# Acetolactate synthase small subunit: minibinder design review

Target, acetolactate synthase small subunit from Terrilactibacillus: MKKVVQLLTNNESSALSRILGVLSKRQCHVESLSVTSDVFNPDFSNVTLVTDLKREEEASLLIKQLDKLIDVVEVKDLTIKGGVARELALVKVASPSDIRSEVISLAEPFRASIINVSRDALTFQLTGKSEKIDAFIELVKPYGIKEVSRTGAVAFIRNDQEDSSAKECSLALN

Starting binder, the first incumbent: GPKLKSGYFIDFKQISPKEAIELIYDAIKNKKEFVLVLKSKEDKSFLDFLARAIEKAYKEINSRQ

In silico complex, binder last:
């Protein structure tokens, strides 16, 4: 089963290597891992992990072990029902003028925004579940993909799914 | 003023492990954001390699400060 886990980590530490070490010891199948700066405190990073695990018990043990890592401040399991997970992607697609309208029409159902136009390419911005972004990329691949930039999944626990032991991910602003 | 964020999309199906580690090193050194797409049936050996390479990169970067 697919698990999305978010970790708040210290920027100036080797927390990422320790996270990968835990995943290796547990023989987790890791689909992706993204590292982004924390919006509220730039000294911290958000690591969003997408992994495929066989059983819920394995997920519980993984989360407990990740939570024990010295440079990991917080761990959230976002795959509990009601989690909100989205990914942003920028996709640059070959679109010479003779096929440009066709490429634009294909992007409309995905609600992709055109953020840049060049002589022979369009750059799309889209957000959504990773499956939506994958589907868009596959749809436009025959035209030629020049560049792709994806954040990987970013996610929050919905407040009505959060237990009493969880806190907001922002670190203290004293 | 606004800052343009730069980052790396690192898909190990498309980039050799050596090239990927160089991008990760650059991202750590220059505080860039990045995504690792990892799809390997040899997850343990590959994850061990990646963890060691990242640890080495952090140690090298921190020792130069």

Every structure and every binding effect below comes from computation; none has been measured.

## 1. E33Y + L50W + E55N

The first candidate makes three replacements in the binder. On strand 2, E33 packs against the target's T36 and its side chain hydrogen-bonds the backbone of S37. On helix 2, L50 packs on the target's L20, and E55 hydrogen-bonds S14 and S17.

E33Y + L50W + E55N is predicted to be strongly unfavorable for binding, so the incumbent stays. The model finds no reliable placement for the new side chains. One plausible factor is that tyrosine lacks the carboxylate E33 offers to S37.

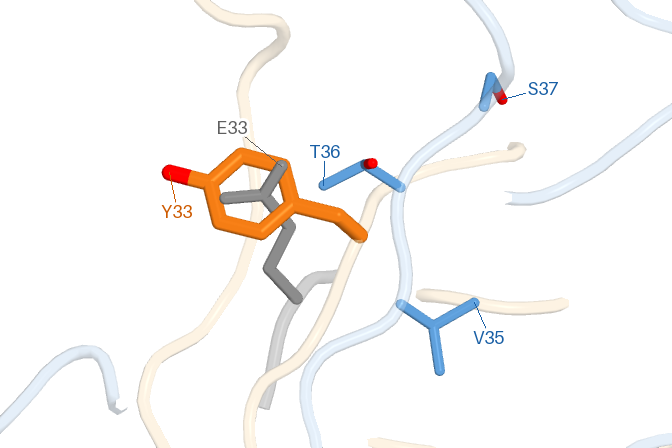
Binder replacement E33Y near the target's V35, T36 and S37, with the old side chain in gray, the new one in orange and the target's residues in blue. Throughout, dashed lines are the polar contacts of just the one model drawn; the text goes by what most predictions agree on, which may be fewer bonds.

## 2. L36Y + L50M + E55L

L36, on strand 2, pairs backbone to backbone with the target's L33. L50 again covers L20, and E55 bonds S14 and S17.

Strand 2 and helix 2 replacements L36Y + L50M + E55L in the binder: the prediction is that they greatly weaken binding to the target. The incumbent is unchanged. The pose is too uncertain to read new contacts. Tyrosine is bulkier and more polar than leucine, which may not suit position 36, but the trio cannot be separated.

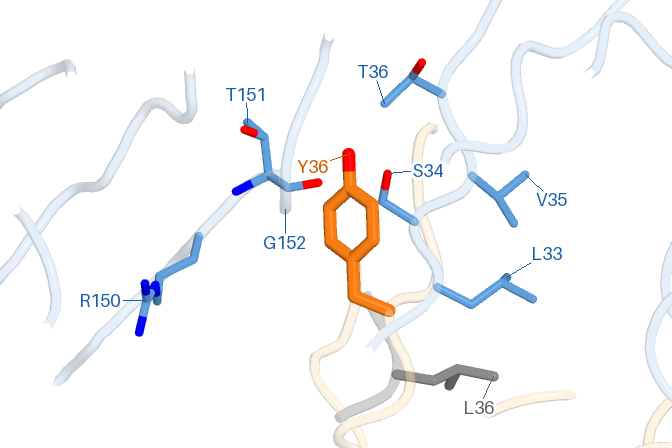
L36Y on the binder, facing the target's L33, S34, V35 and T36, with R150, T151 and G152 nearby.

## 3. V35N + Y58F

V35, on strand 2, packs on the target's S34, T151 and G152. Y58, on helix 2, packs on S13 and S14. This candidate gives the first an amide and strips the hydroxyl from the second.

For the binder in complex with the target, the V35N + Y58F variant is predicted to be a heavily affinity-reducing change, and it is dropped. No dependable contacts emerge for either new residue, and nothing here shows which replacement matters more.

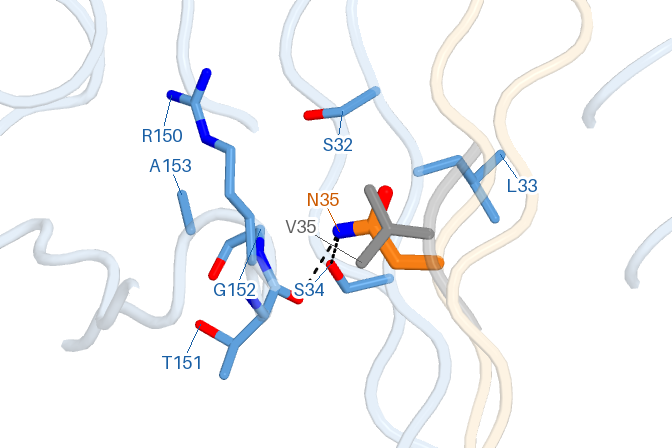
V35N on the binder beside the target's S34, R150, T151, G152 and A153.

## 4. D43E + E55K

D43 sits in a loop with no steady contact to the target; D43E lengthens it and keeps its charge. E55K reverses the charge of the helix 2 residue that hydrogen-bonds the target's S14 and S17.

Variant D43E + E55K -> predicted affinity parity. With no gain, the incumbent is retained. E43 still has no steady contact, and K55 only grazes S17. The hydrogen bonds from E55 therefore seem to contribute little, or their loss is offset.

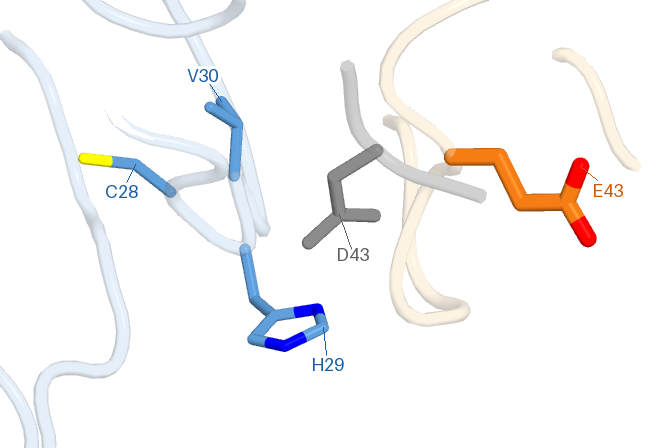
D43E on the binder, with the target's C28, H29 and V30.

## 5. F34I + V35Y + L36I + A51F

Three neighbors on strand 2 change together. F34 packs on the target's L16 and V35 and pairs with V35 through the backbone; V35 packs on S34, T151 and G152; L36 pairs with the backbone of L33. On helix 2, A51 packs on S17.

F34I + V35Y + L36I + A51F is, by prediction, very unfavorable for binding, and the incumbent holds. The new arrangement cannot be modelled with confidence. Large rings replacing the smaller V35 and A51 may crowd the interface.

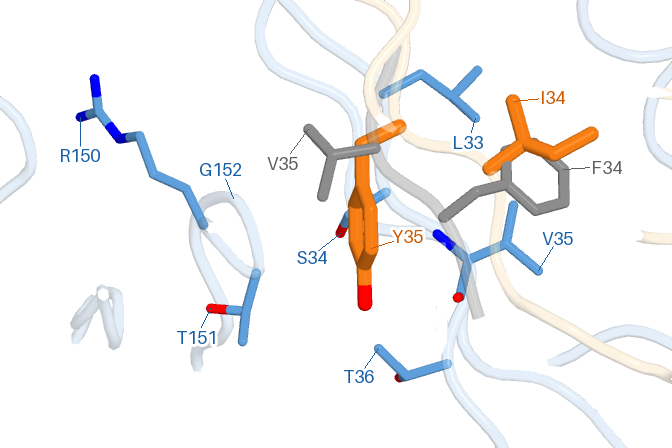
F34I and V35Y on the binder, near the target's S34, V35, T151 and G152.

## 6. L36E + L38S + K39E

L36 forms its backbone pairing with the target's L33. In the loop that follows, L38 packs on V30 and pairs with the backbone of E31, while K39 lightly touches both V30 and E31.

Strand 2 and loop replacements L36E + L38S + K39E in the binder: these are expected to weaken binding to the target severely. None is carried forward, and no trustworthy contacts are available. K39E places a negative charge near the target's own negative E31, so repulsion may contribute.

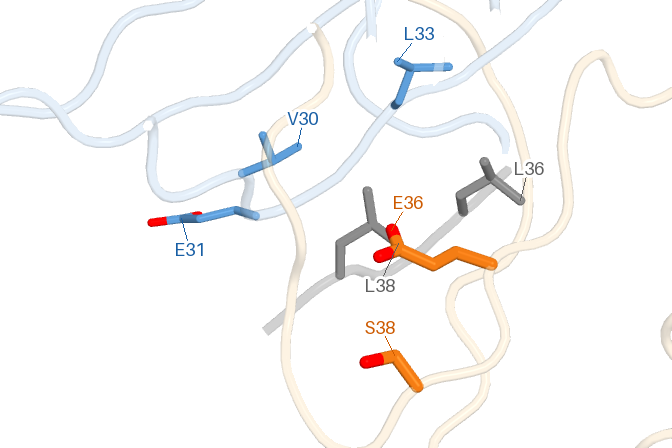
L36E and L38S on the binder, with the target's V30, E31 and L33.

## 7. F9N + F34L + D43L + K44H

F9, on strand 1, packs on the target's R150. F34 covers L16 and V35. D43 makes no steady contact. K44, on helix 2, packs on S24 and hydrogen-bonds it through its own backbone.

For the binder in complex with the target, the F9N + F34L + D43L + K44H variant is computed to be a sharply affinity-reducing change. The incumbent stands. The pose is unresolved at all four sites. Two aromatic rings disappear at once, a likely but unisolated cost.

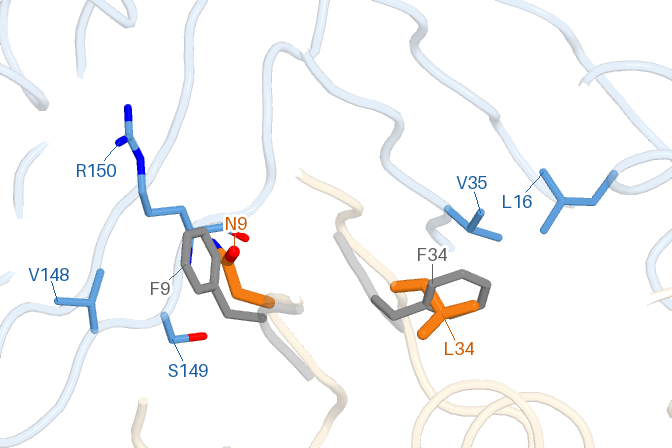
F9N and F34L on the binder, with the target's L16, V35, S149 and R150.

## 8. L50F + E55L

Both replacements are on helix 2. L50 packs on the target's L20, and E55 hydrogen-bonds S14 and S17.

Variant L50F + E55L -> predicted affinity loss, and a large one. The incumbent remains in place. The new contacts cannot be read reliably. Phenylalanine is bulkier than leucine and may fit poorly against L20, though E55L changes alongside it.

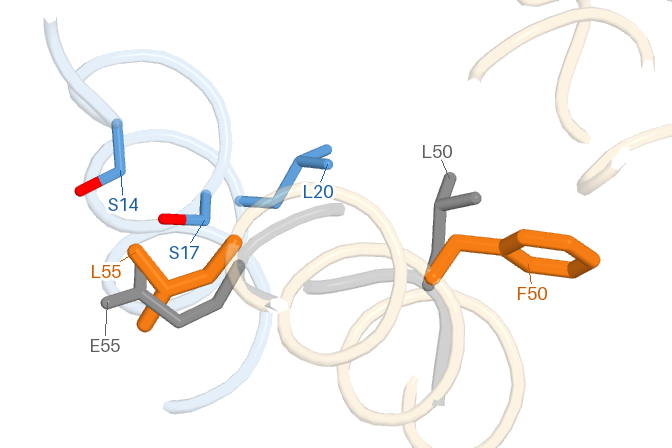
L50F and E55L on the binder, facing the target's S14, S17 and L20.

## 9. F9L + E33Q + L50F

F9 packs on the target's R150, E33 packs on T36 and bonds the backbone of S37, and L50 packs on L20. The candidate removes a ring, a charge and an aliphatic side chain, in that order.

F9L + E33Q + L50F is predicted to be unfavorable for binding, so nothing carries over. The model does not settle on a pose. Losing the negative charge at position 33 may matter, but the other two replacements could equally be responsible.

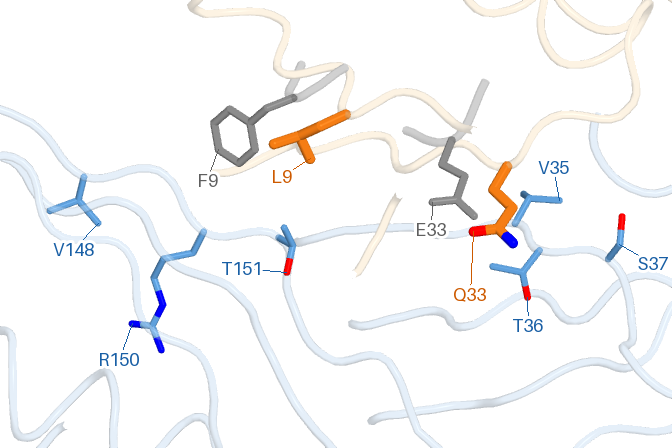
F9L and E33Q on the binder, with the target's T36, S37, R150 and T151.

## 10. E33D + L47P

E33D shortens the side chain that reaches the target's T36 and S37 while keeping its charge. L47, on helix 2, packs on L23 and S24.

Strand 2 and helix 2 replacements E33D + L47P in the binder: the model expects them to weaken binding to the target drastically. The incumbent is kept. Neither residue has a firmly placed contact. Proline commonly disrupts helices, which makes L47P a reasonable suspect.

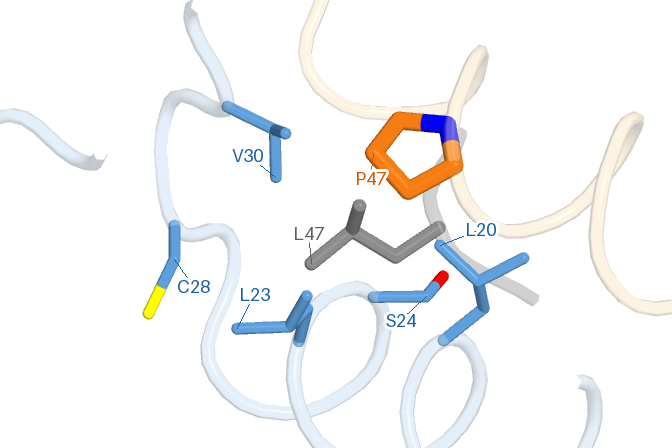
L47P on the binder, near the target's L20, L23, S24 and V30.

## 11. F34L + L47M

F34 packs on the target's L16 and V35 and pairs with the backbone of V35. L47 covers L23 and S24.

For the binder in complex with the target, the F34L + L47M variant is predicted to be an affinity-reducing change, and the incumbent survives. The replacement contacts remain unclear. F34L gives up aromatic surface against L16 and V35, which may explain part of the loss.

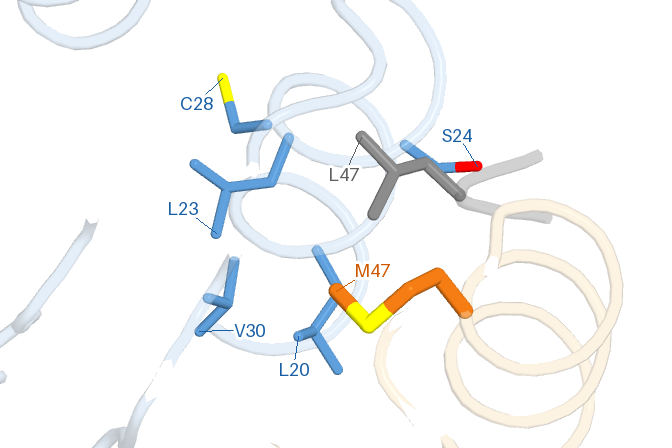
L47M on the binder, with the target's L20, L23, S24, C28 and V30.

## 12. E33D + V35T

E33D returns with a different partner. E33 packs on the target's T36 and bonds the backbone of S37; V35 packs on S34, T151 and G152.

Variant E33D + V35T -> predicted affinity gain. Both replacements carry forward in a new incumbent. D33 keeps both of E33's contacts. T35 still packs on S34 and now hydrogen-bonds it, while giving up T151 and G152. Elsewhere, the binder's P2 reaches the target's V39 and F9 packs on T151. Threonine's hydroxyl probably suits the polar S34, though the pair is not separated.

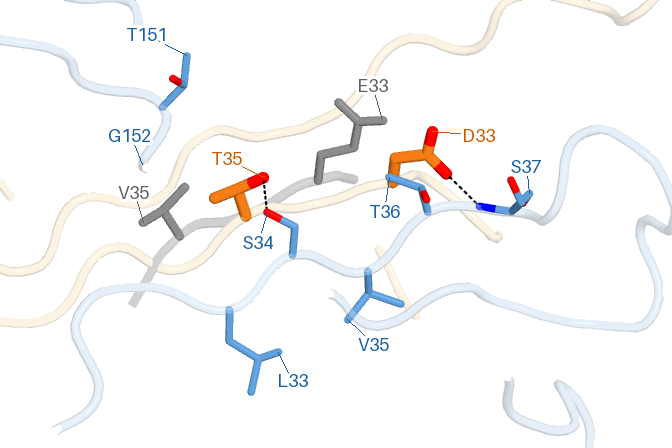
E33D and V35T on the binder, with the target's S34, T36, S37, T151 and G152.

## 13. F9N + T35Q + Y58Q

In the incumbent, F9 packs on the target's T151, T35 packs on and hydrogen-bonds S34, and Y58 packs on S13 and S14.

F9N + T35Q + Y58Q is predicted to be unfavorable for binding, and the incumbent stays. Yet N9 packs on T151 and bonds S149 and the backbone of R150, while Q35 packs on S34, T151 and G152 and bonds the backbone of T151, G152 and A153. Q58, however, only skims E12 and S13, and P2 loses V39. The lost tyrosine ring may outweigh the added polar contacts.

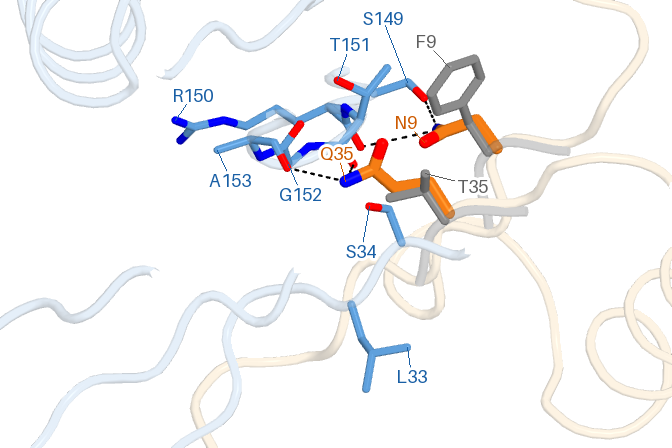
F9N and T35Q on the binder, near the target's S34, S149, R150, T151 and G152.

## 14. F9Y + I15T + E42N + D48E

F9 packs on the target's T151. I15 and E42, both in loops, have no steady contact. D48, on helix 2, hydrogen-bonds S24.

Strand 1, loop and helix 2 replacements F9Y + I15T + E42N + D48E in the binder: together they are predicted to strengthen binding to the target. All four join the incumbent. Y9 packs on R150, and N42 hydrogen-bonds the backbone of V30. T15 remains without steady contact, and E48 merely brushes S24. K39 gains backbone pairing with E31, while P2 loses V39 and L47 loses V30. The new N42 bond is a plausible contributor, not a proven one.

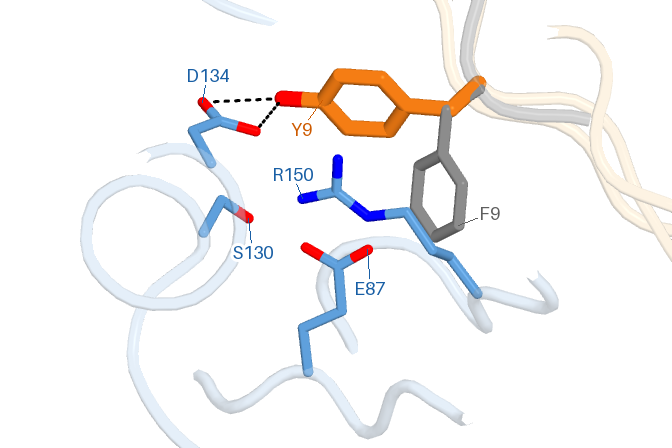
F9Y on the binder, with the target's E87, S130, D134 and R150.

## 15. I54Y + Y58A + N62F

All three sites lie on helix 2. I54 packs on the target's L16, Y58 packs on E12 and S13, and N62 hydrogen-bonds the backbone of E12.

For the binder in complex with the target, the I54Y + Y58A + N62F variant is modelled as an affinity-reducing change. The incumbent is untouched. Y54 packs on L16 and S17, F62 packs on E12 without the old hydrogen bond, and A58 just touches S13. K39 also gains a salt bridge with D134. Alanine is probably too small to replace Y58's packing.

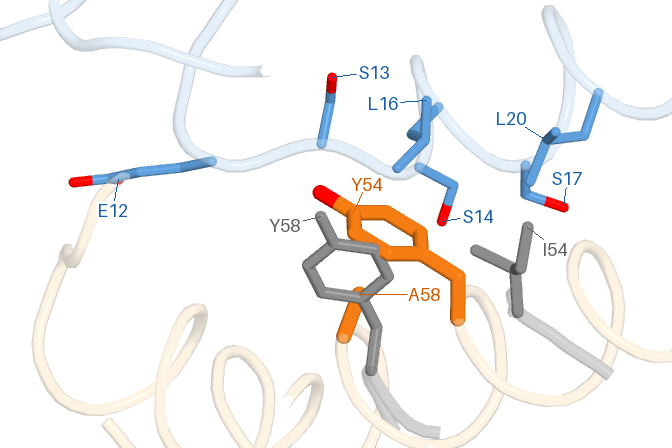
I54Y and Y58A on the binder, with the target's E12, S13, L16 and S17.

## 16. Y9L + I54R + Y58S

Y9 packs on the target's R150, I54 on L16, and Y58 on E12 and S13.

Variant Y9L + I54R + Y58S -> predicted affinity loss, again large. No replacement is kept, and no new contact can be assigned confidently. I54R sets a charge where a greasy side chain met the greasy L16, a likely penalty, but two tyrosines vanish as well.

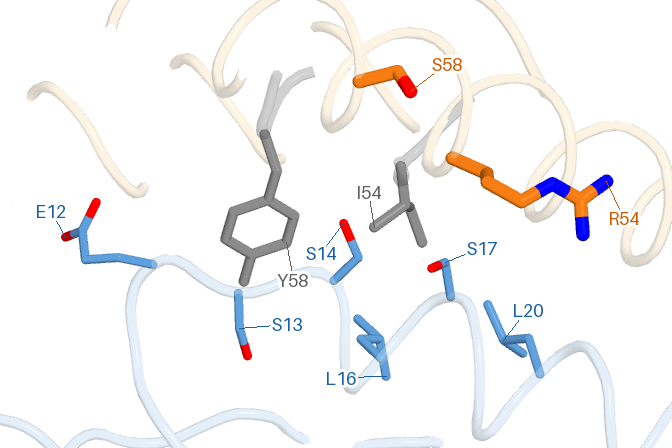
I54R and Y58S on the binder, facing the target's E12, S13, L16 and S17.

## 17. L4Y + F34M + K44Y + L50Y

L4, in a loop, packs on the target's S149 and R150. F34 covers L16 and V35, K44 packs on S24 and bonds it through the backbone, and L50 scarcely meets L20.

L4Y + F34M + K44Y + L50Y is predicted to be deeply unfavorable for binding, leaving the incumbent in place. Here the contacts are readable. Y4 loses its hold, and M34 keeps V35 but loses L16. Y44 retains the backbone bond and shifts its packing to Q27, C28 and H29. Y50 is little changed, and L47 regains V30. The lost hydrophobic contact with L16 is one likely cost.

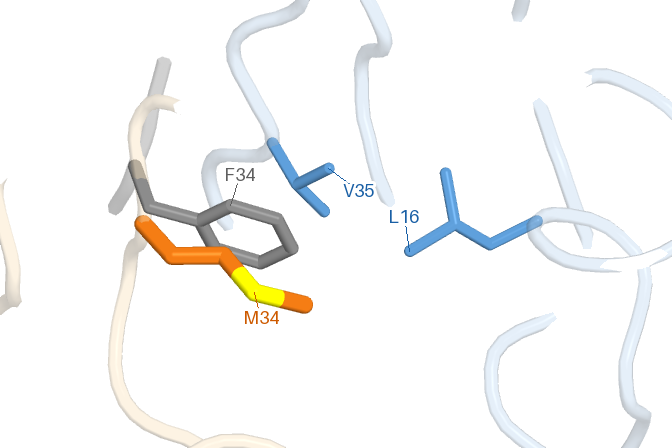
F34M on the binder, with the target's L16 and V35.

## 18. S6D + I28L + V37N

S6, in a loop, and I28, on helix 1, have no steady contact with the target. V37, on strand 2, makes slight contact with E31 and S32.

Loop, helix 1 and strand 2 replacements S6D + I28L + V37N in the binder: the set is predicted to strengthen binding to the target. All three carry forward. D6 and L28 remain without steady contact, and N37 lightly touches E31 and R150. The clearer gains lie elsewhere: K39 forms a salt bridge with D134, K44 packs on Q27, and Y58 hydrogen-bonds the backbone of S13. The contacts do not show how the replacements produce them.

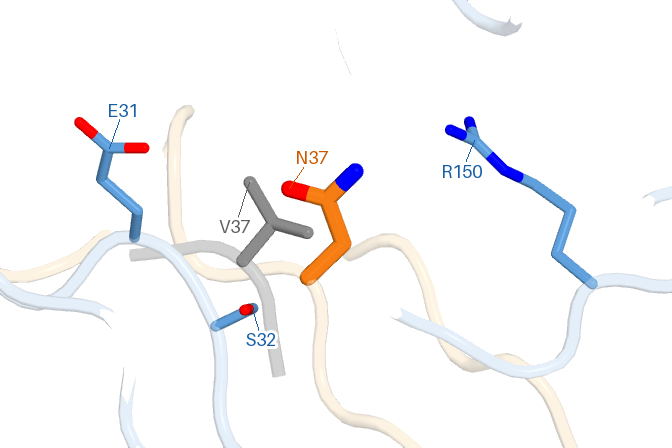
V37N on the binder, near the target's E31, S32 and R150.

## 19. P2V + D33W + T35I + E55R

P2 has no steady contact. D33 packs on the target's T36 and bonds the backbone of S37. T35 packs on S34 and G152, hydrogen-bonds S34, and bonds the backbone of T151. E55 grazes S17.

For the binder in complex with the target, the P2V + D33W + T35I + E55R variant is predicted to be an affinity-reducing change, so the incumbent stays. W33 keeps T36 but loses the S37 bond, and I35 packs on S34 and T151 without hydrogen bonds. V2 and R55 make only slight contacts. Y9 gains T151 but loses its hydrogen bond to R150, K39 now sits near the like-charged R150, and E48 bonds S24. The loss of polar groups at 33 and 35 fits the result.

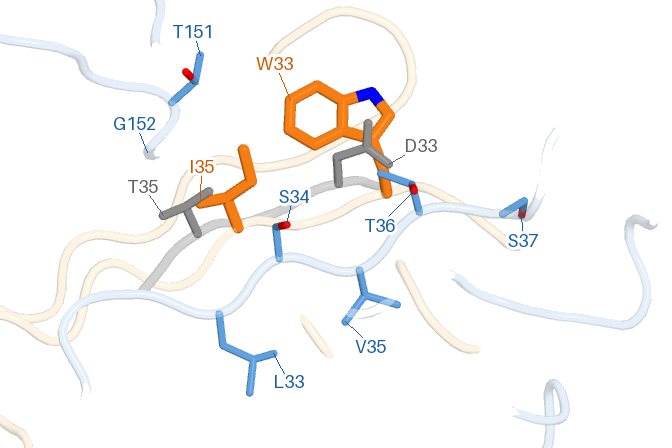
D33W and T35I on the binder, with the target's S34, T36, S37, T151 and G152.

## The resulting design

The best design is the candidate from trial 18, predicted to bind far better than the start: GPKLKDGYYIDFKQTSPKEAIELIYDALKNKKDFTLNLKSKNDKSFLEFLARAIEKAYKEINSRQ

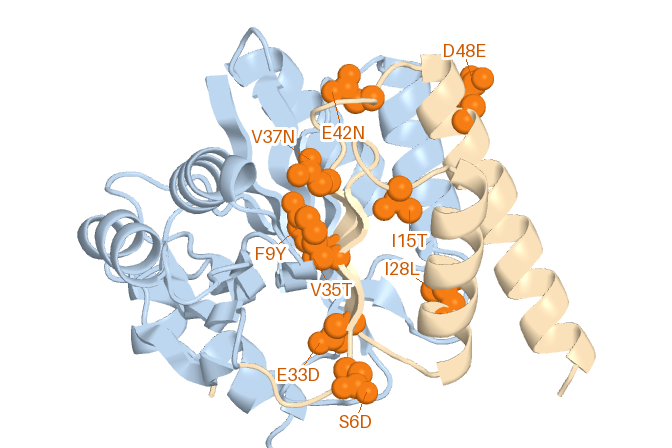
The whole complex, with the target in pale blue, the binder in pale orange, and the side chains that differ from the start as orange spheres.

## What this target wants from a binder

The predictions favor a polar edge beside a greasy core. At position 33, a short acid can reach the target's T36 and the backbone of S37; tyrosine, glutamine and tryptophan all appear in losing sets. At 35, threonine suits S34 and the T151–G152 stretch better than the alternatives tried, including glutamine, which made more polar contacts.

Position 9 favors an aromatic residue near R150, with tyrosine in the final design. Keep F34 against L16 and V35: isoleucine, leucine and methionine all sit in losing candidates. On helix 2, the predictions favor keeping L47, A51, I54 and Y58 along the target's L16–S24 helix and the S13–S14 loop, and avoiding proline at 47, charge at 54 and small residues at 58. L50 is best left alone too, though its contact is slight in later incumbents.

Around the loop, L38 against V30, K39 near E31 and D134, and N42 on V30's backbone form a useful group. Position 55 looks more tolerant, since lysine there came out even alongside D43E.

Most of these replacements were tested in groups, so these are preferences, not isolated effects. Whether any of these designs binds is still unknown.